Mutating a minibinder against a PadR-family protein

The target is the transcription regulator PadR N-terminal domain-containing protein.

Target sequence: MAKQNYLGEFELMVLLTIARLGEEAYGVPLARELTAMRGRDVAVGSVYAALERLEDKGLISSTLGEATPERGGRAKRYFRITEQGLRSVHETREVLNKLWGSLPLPGETTL

Starting binder sequence: SALSAEELAAAKGFRRFMNNFLNPTIDLVERRRAGNSADGDGDTDFVASLATSSVRSFFRLLARRFGLSDDAFDDDDE

Modelled complex:
């Protein structure tokens, strides 16, 4: 099935957002950025479900940070994109570019 | 067969996603891995004004055009 060669839409968005946030990639800013991109609230549970799927696939890894008083004393679980995760983003981009090139678009695409 | 107006709009939305989010994010990650400062460019604060409905519509266009299931690019976001 071709589905294994590319990420799903939400998985791709979550993975890219993790990559963008870098050292701040934990639940609250992830949900905030995803909400901003979708133009509507994103359920925190949906974010954690996608994080679990991505970690199970080896596309991200996590570490437990130290609790801080500024964060209500709770430790944060930080996520980072792995080498396999970055390869999966590149593979997904290649699939999307190939399919883009197959569309009957009028001439060169200009905005 | 030409694209419908809806399909063309979805394709334009996808191009904005590629140019404003996907490609810059890959560039950012690669610069970070090369040891360049990620915070100095201010790109961690930008909010891509992308309608994810346009990106979702493009993925469904692709699935239709290539005989894939309607959920080929979907995942569970409950």
């Amino acid at each position: 099935m071709a589905k294994q060669n590319y990420l799903g839409e939400f998985e791709l968005m979550v993975l890219l957002t993790i990559a963008r946030l870098g050292e701040e990639a934990y639940g609250v800013p992830l949900a905030r950025e995803l909400t901003a991109m979708r133009g509507r609230d994103v359920a925190v549970g949906s974010v954690y479900a996608a994080l679990e799927r991505l970690e199970d696939k080896g596309l991200i890894s996590s570490t437990l940070g130290e609790a801080t008083p500024e964060r209500g004393g709770r430790a944060k679980r930080y996520f980072r994109i792995t080498e396999q995760g970055l390869r999966s983003v590149h593979e997904t981009r290649e699939v999307l570019n190939k399919l883009w090139g197959s569309l009957p678009l009028p001439g060169e695409t200009t905005l | 067969s030409a694209l419908s107006a809806e399909e063309l709009a979805a394709a334009k939305g996808f191009r904005r996603f590629m140019n404003n989010f996907l490609n810059p994010t890959i560039d950012l990650v690669e610069r970070r891995r090369a040891g360049n400062s990620a915070d100095g460019d201010g790109d961690t604060d930008f909010v891509a004004s992308l309608a994810t409905s346009s990106v979702r519509s493009f993925f469904r266009l692709l699935a239709r055009r290539f005989g894939l299931s309607d959920d080929a690019f979907d995942d569970d976001d409950e």

All structures and binding outcomes here are computed predictions, not laboratory measurements.

Is V55L+A72F predicted to improve on the starting design? No, the two are roughly equal. The longer L55 keeps target M13 and also reaches E9, while F72 trades a backbone hydrogen bond to target Y6 for packing against it. The starting design remains the incumbent, the best so far and the base for the next trial.

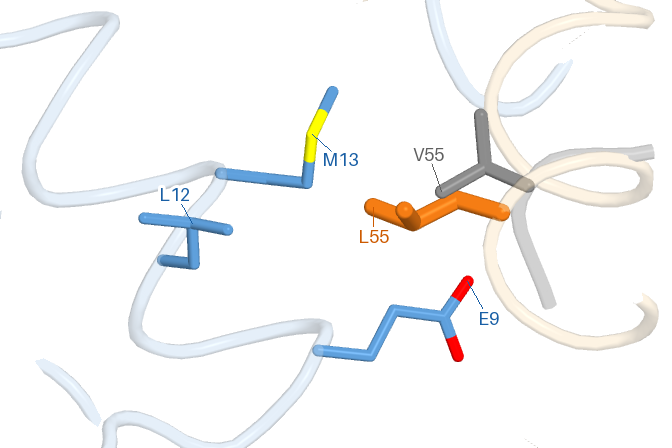
V55L beside target E9, L12 and M13, with the old side chain gray, the new one orange and the target's residues blue. In every panel, a dashed line is a polar contact in that particular model; the discussion ignores those that don't recur across predictions.

Should I prioritize I26N+F59Y? No, predicted binding falls sharply, and no reliable complex emerges. I26, in the binder's first helix, rests against target V89 and R93, and F59, in the second, against target E9 and L96. Both mutations add polar groups at largely greasy contacts, so either could be responsible.

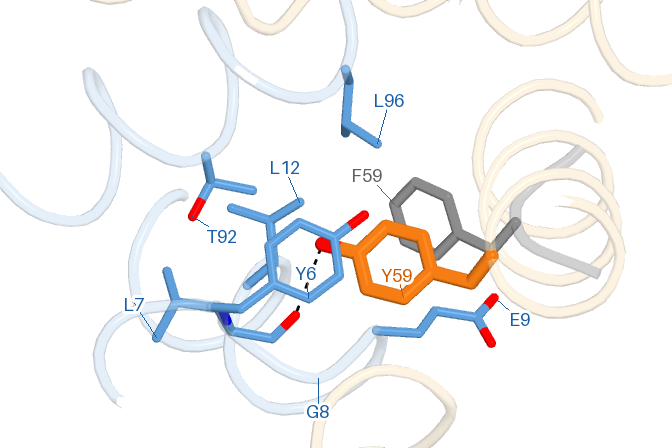
F59Y near target G8, E9, L12 and L96.

True or false: A2P+I26L+T44D+V47A boosts predicted affinity? True, it goes up, and all four mutations carry forward. L26 stays hydrophobic, keeps target V89 and R93, and adds H90, although binder E30 loses its hydrogen bond to that histidine. The other three new residues only graze the target, making L26 a plausible but unproven cause.

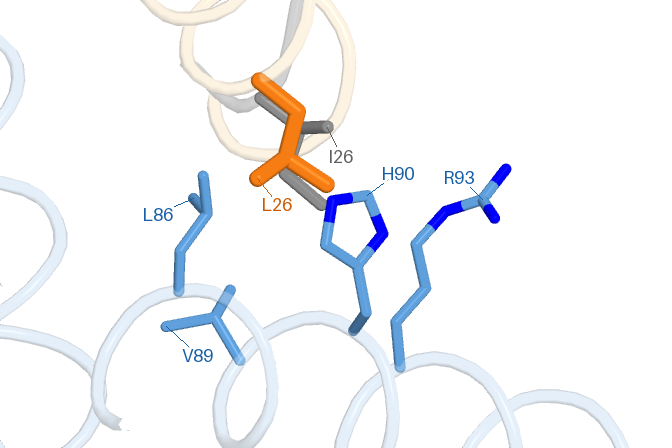
I26L beside target L86, V89, H90 and R93.

Is R15N+L22K+A72Y+D77E predicted to beat the incumbent? No, it is a large step backward, with no dependable binding position. In the incumbent, L22 nestles against target L12, L16 and R93, where lysine would probably bury a charge beside another positive one. Shortening R15, which lies against target W100, could also hurt, as could the two tail mutations.

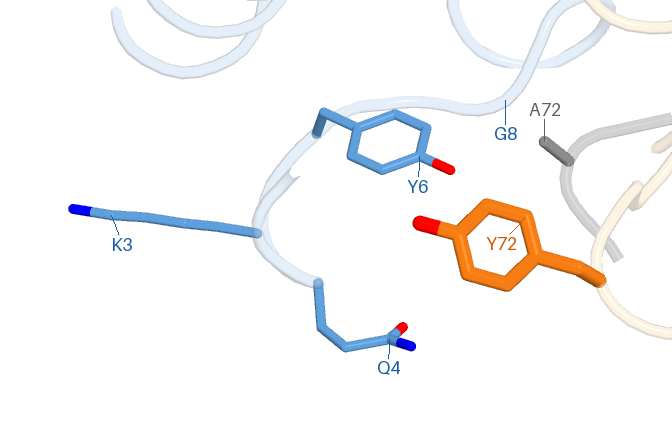
A72Y, overlaid on the earlier design's pose, near target K3, Q4, Y6 and G8.

Does M18I+V29A+D43I+F46I deserve priority? Yes, predicted binding rises, and it becomes the incumbent. I18 keeps the contact with target R93, A29 draws back from target A19 and L86, and I43 and I46 make little or no contact. The benefit may be indirect: binder R15 gains a hydrogen bond to target N97, and D41 a salt bridge to target R20, though some other contacts disappear.

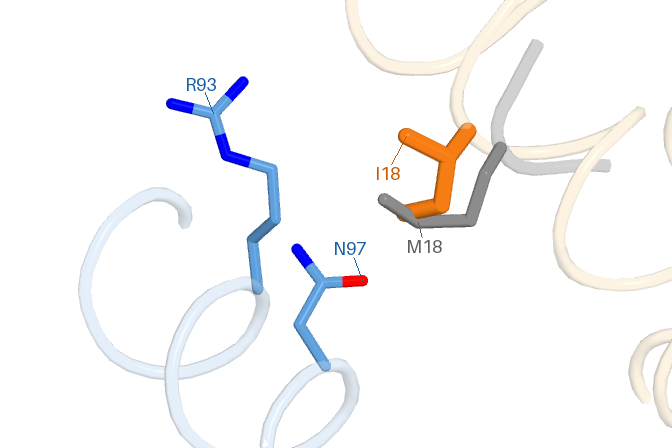
M18I beside target R93 and N97.

True or false: F17I+F21M+F59H+F73N raises predicted affinity? False, it drops steeply, and the binder cannot be placed reliably. The incumbent's F17 and F21 together cover target L12, M13, L16, R20 and M37, while F59 meets target G8, E9 and L96. Replacing four phenylalanines at once probably removes too much hydrophobic surface.

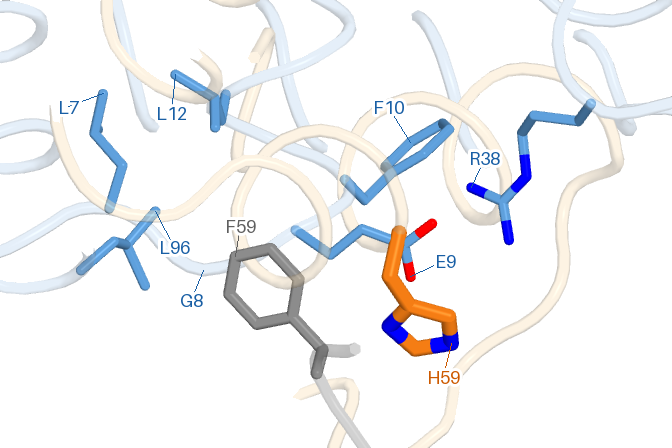
F59H, overlaid on the earlier design's pose, near target G8, E9, L12 and L96.

Is L3W+D77Q expected to be an improvement? No, it is a major setback. W3 adds contact with target L105 and a hydrogen bond to the backbone of P104, while Q77 gives up only a faint contact. However, binder A11, R15 and I18 lose interactions with target W100, N97 and R93, respectively. The bulky tryptophan may gain its contacts by displacing the first helix.

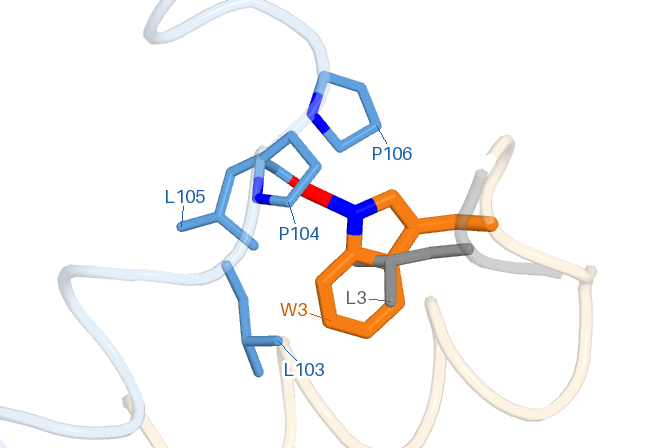
L3W beside target L103, P104, L105 and P106.

Should I favor F14W+D44E+F59I+L61W when choosing binders to make? No, predicted binding is far weaker, and the docking becomes uncertain. The incumbent's F14 fits against target L96 and W100, and its L61 against target L103. Tryptophans may crowd these sites, and isoleucine may not fill the space left by F59, even though all three positions stay hydrophobic.

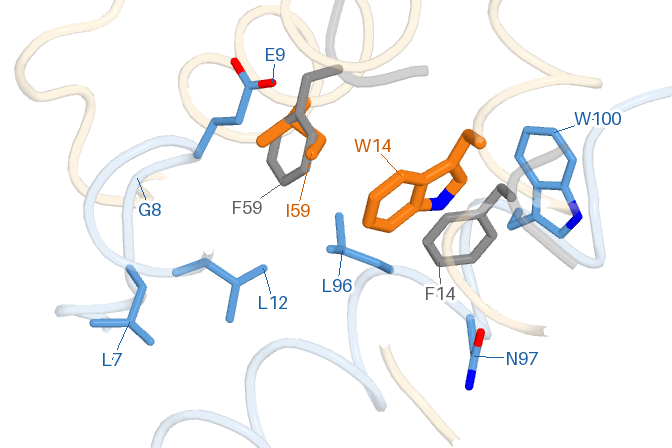
F14W+F59I near target E9, L12, L96, N97 and W100.

True or false: P2D+F59K+F66Y+F73P strengthens predicted binding? False, it weakens. K59 stays against target E9 but loses G8 and L96, and P73 loses target L7. Y66 gains a hydrogen bond to target S102 while giving up L103. Lost hydrophobic packing is a likely explanation, and the lysine forms no compensating salt bridge.

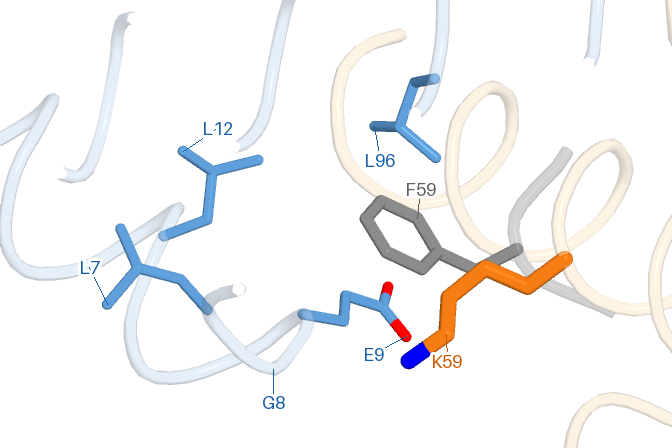
F59K beside target L7, G8, E9, L12 and L96.

Is T25V+V55L predicted to improve on the incumbent? Yes, and both mutations are kept. V25 replaces a hydroxyl with a methyl beside target L16 and R20, and L55 extends from target E9 to L12 and M13. V55L brings no gain alongside A72F in the first trial, which points toward V25, but the backgrounds differ and neither mutation is tested alone.

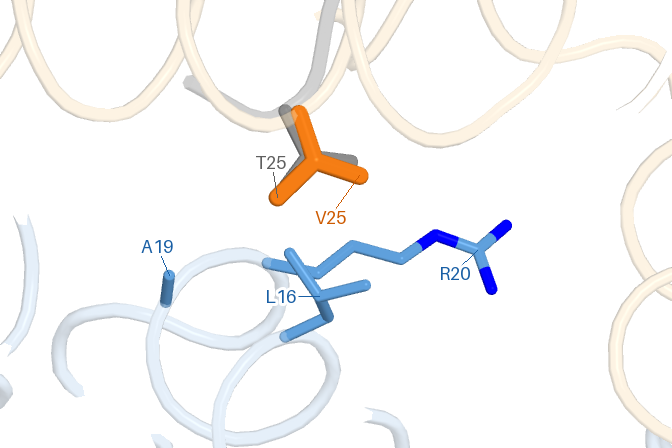
T25V beside target L16, A19 and R20.

Should I prioritize V25L+L62I? There is no particular reason to, as predicted binding is about unchanged and the incumbent stays. L25 still meets target L16 and R20, and I62 still meets target L99. Both sites seem to tolerate one aliphatic side chain in place of another.

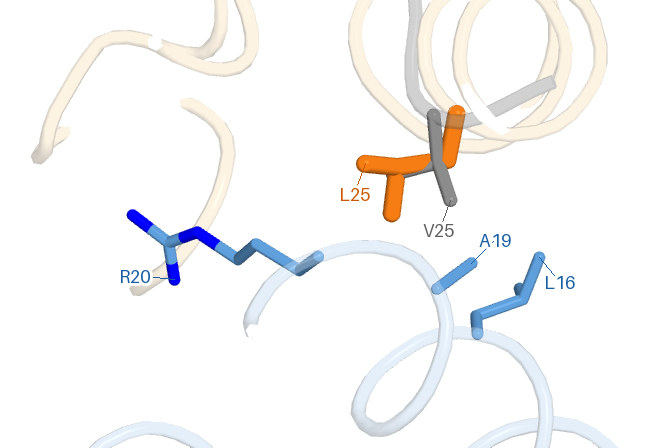
V25L beside target L16, A19 and R20.

True or false: F14V+V25Q+F73Q+E78L lifts predicted affinity? False, it plunges, leaving no trustworthy arrangement of the complex. Valine probably cannot span target L96, N97 and W100 as F14 does, and Q25 brings an amide next to target L16. Binder positions 73 and 78 have little contact to lose, so they are less likely causes.

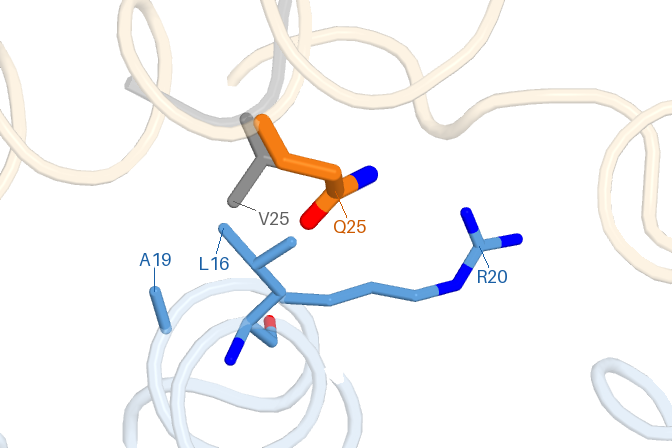
V25Q near target L16, A19 and R20.

Is R32E+L55I predicted to outdo the incumbent? No, it is roughly equal and is not kept. E32 loses the arginine's hydrogen bonds to the backbone of target A19 and R20, and I55 retains only target M13. New contacts from binder T52 and R56 to target M37 may offset these losses.

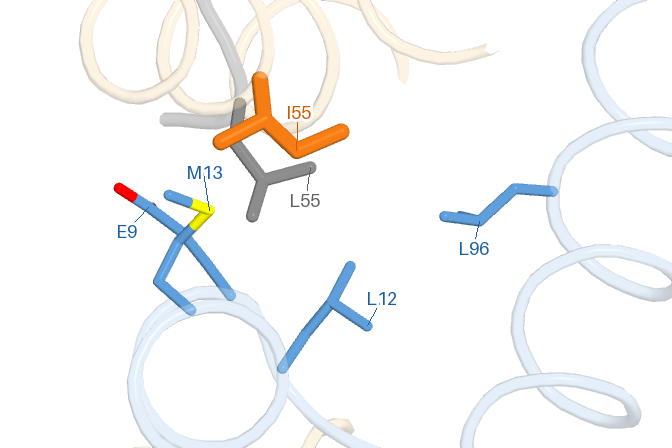
L55I beside target E9, L12, M13 and L96.

Does L8E+F14Y+S57A+L62I merit priority? Not particularly; predicted binding holds level, and the incumbent stands. Y14 preserves the ring's contacts with target L96, N97 and W100 and adds hydrogen bonds to N97, while E8 loosens from target P106. A57 remains off the interface, and I62 keeps target L99. Tyrosine appears acceptable at position 14, though any benefit could be masked by its companions.

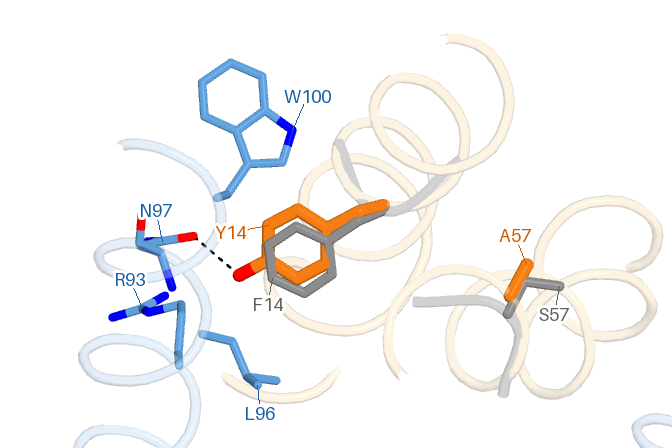
F14Y+S57A with target R93, L96, N97 and W100.

True or false: L8N+A11F+L26M+D41L boosts predicted affinity? False, it goes far down. N8 loses target P106, L41 cannot keep the salt bridge to target R20, and M26 exchanges target H90 for L86. F11 now presses on target W100 while binder F14 and R15 lose it, suggesting that the new ring pushes its neighbors aside.

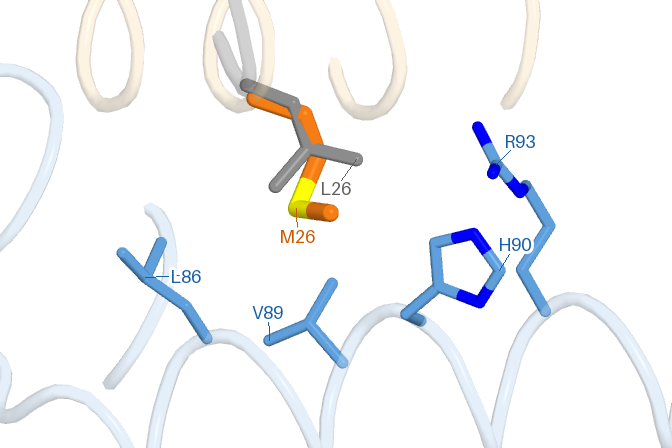
L26M beside target L86, V89, H90 and R93.

Is L22E+F73W expected to improve on the incumbent? No, it is much worse, and no convincing binding mode remains. The incumbent's L22 sits against target L16, V89 and R93, whereas its F73 has no lasting contact. Burying a charge at position 22 is the likelier problem, echoing the trial with L22K, although neither trial isolates it.

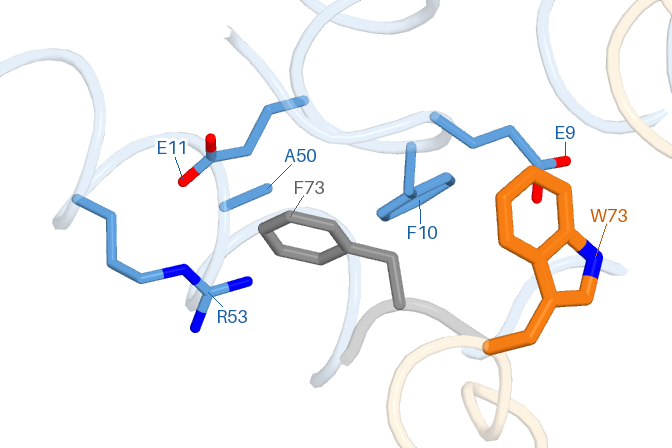
F73W, overlaid on the earlier design's pose, near target E9, F10, E11, A50 and R53.

Should I prioritize I46R+A48V? Yes, predicted binding rises, and both mutations are kept. V48 turns alanine's glancing contact with target R20 and M37 into steady packing, and binder T52 regains target M37. Position 46 makes no lasting contact before or after, so the valine is the more likely contributor.

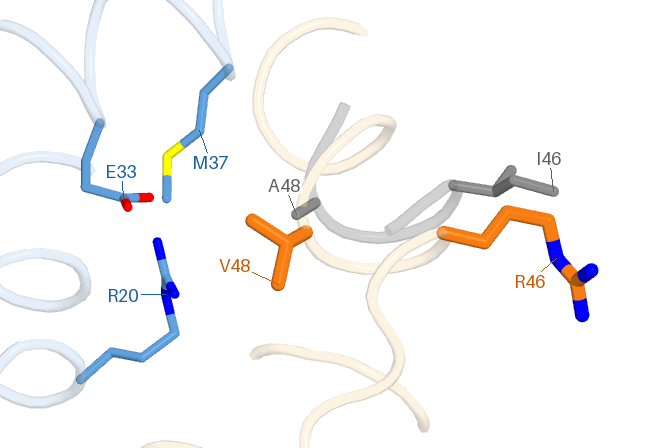
I46R+A48V with target R20, E33 and M37.

This last incumbent is the best design overall and is predicted to bind far better than the start, with a confidently modelled interface. It carries A2P+M18I+T25V+I26L+V29A+D43I+T44D+F46R+V47A+A48V+V55L.

Final binder sequence: SPLSAEELAAAKGFRRFINNFLNPVLDLAERRRAGNSADGDGIDDRAVSLATSSLRSFFRLLARRFGLSDDAFDDDDE

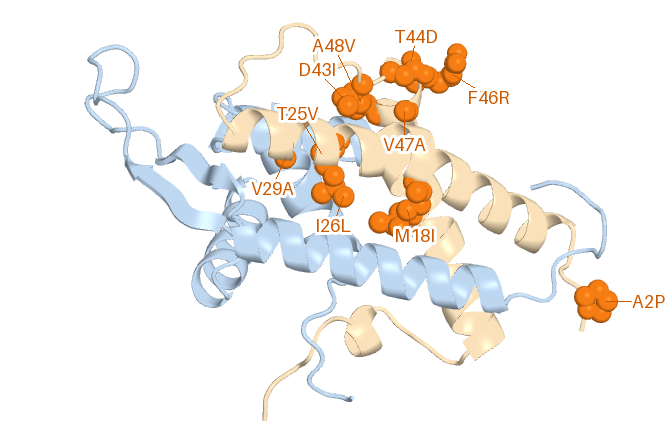
The whole final complex, with the target pale blue, the binder pale orange and side chains that differ from the start as orange spheres.

The predictions favor a hydrophobic face across both binder helices, refined by modest changes in size. On the first helix, that means phenylalanine or tyrosine at 14 against target L96 and W100, phenylalanines at 17 and 21 over target M13 and L16, and leucine at 22. Valine or leucine suits 25, and leucine suits 26 beside target V89 and H90. On the second, they favor valine at 48 against target R20 and M37, leucine or isoleucine at 55 and 62, and phenylalanine at 59. Around this face, binder R15, N23 and E30 supply hydrogen bonds, while R33 and R56 pair with target E83 and E9.

The predictions disfavor variants with a charge at binder position 22, an amide at 25 or 26, a bulky ring at 3 or 11, valine or tryptophan at 14, or any tested replacement of F59. Since every trial combines mutations, each of these preferences remains an inference.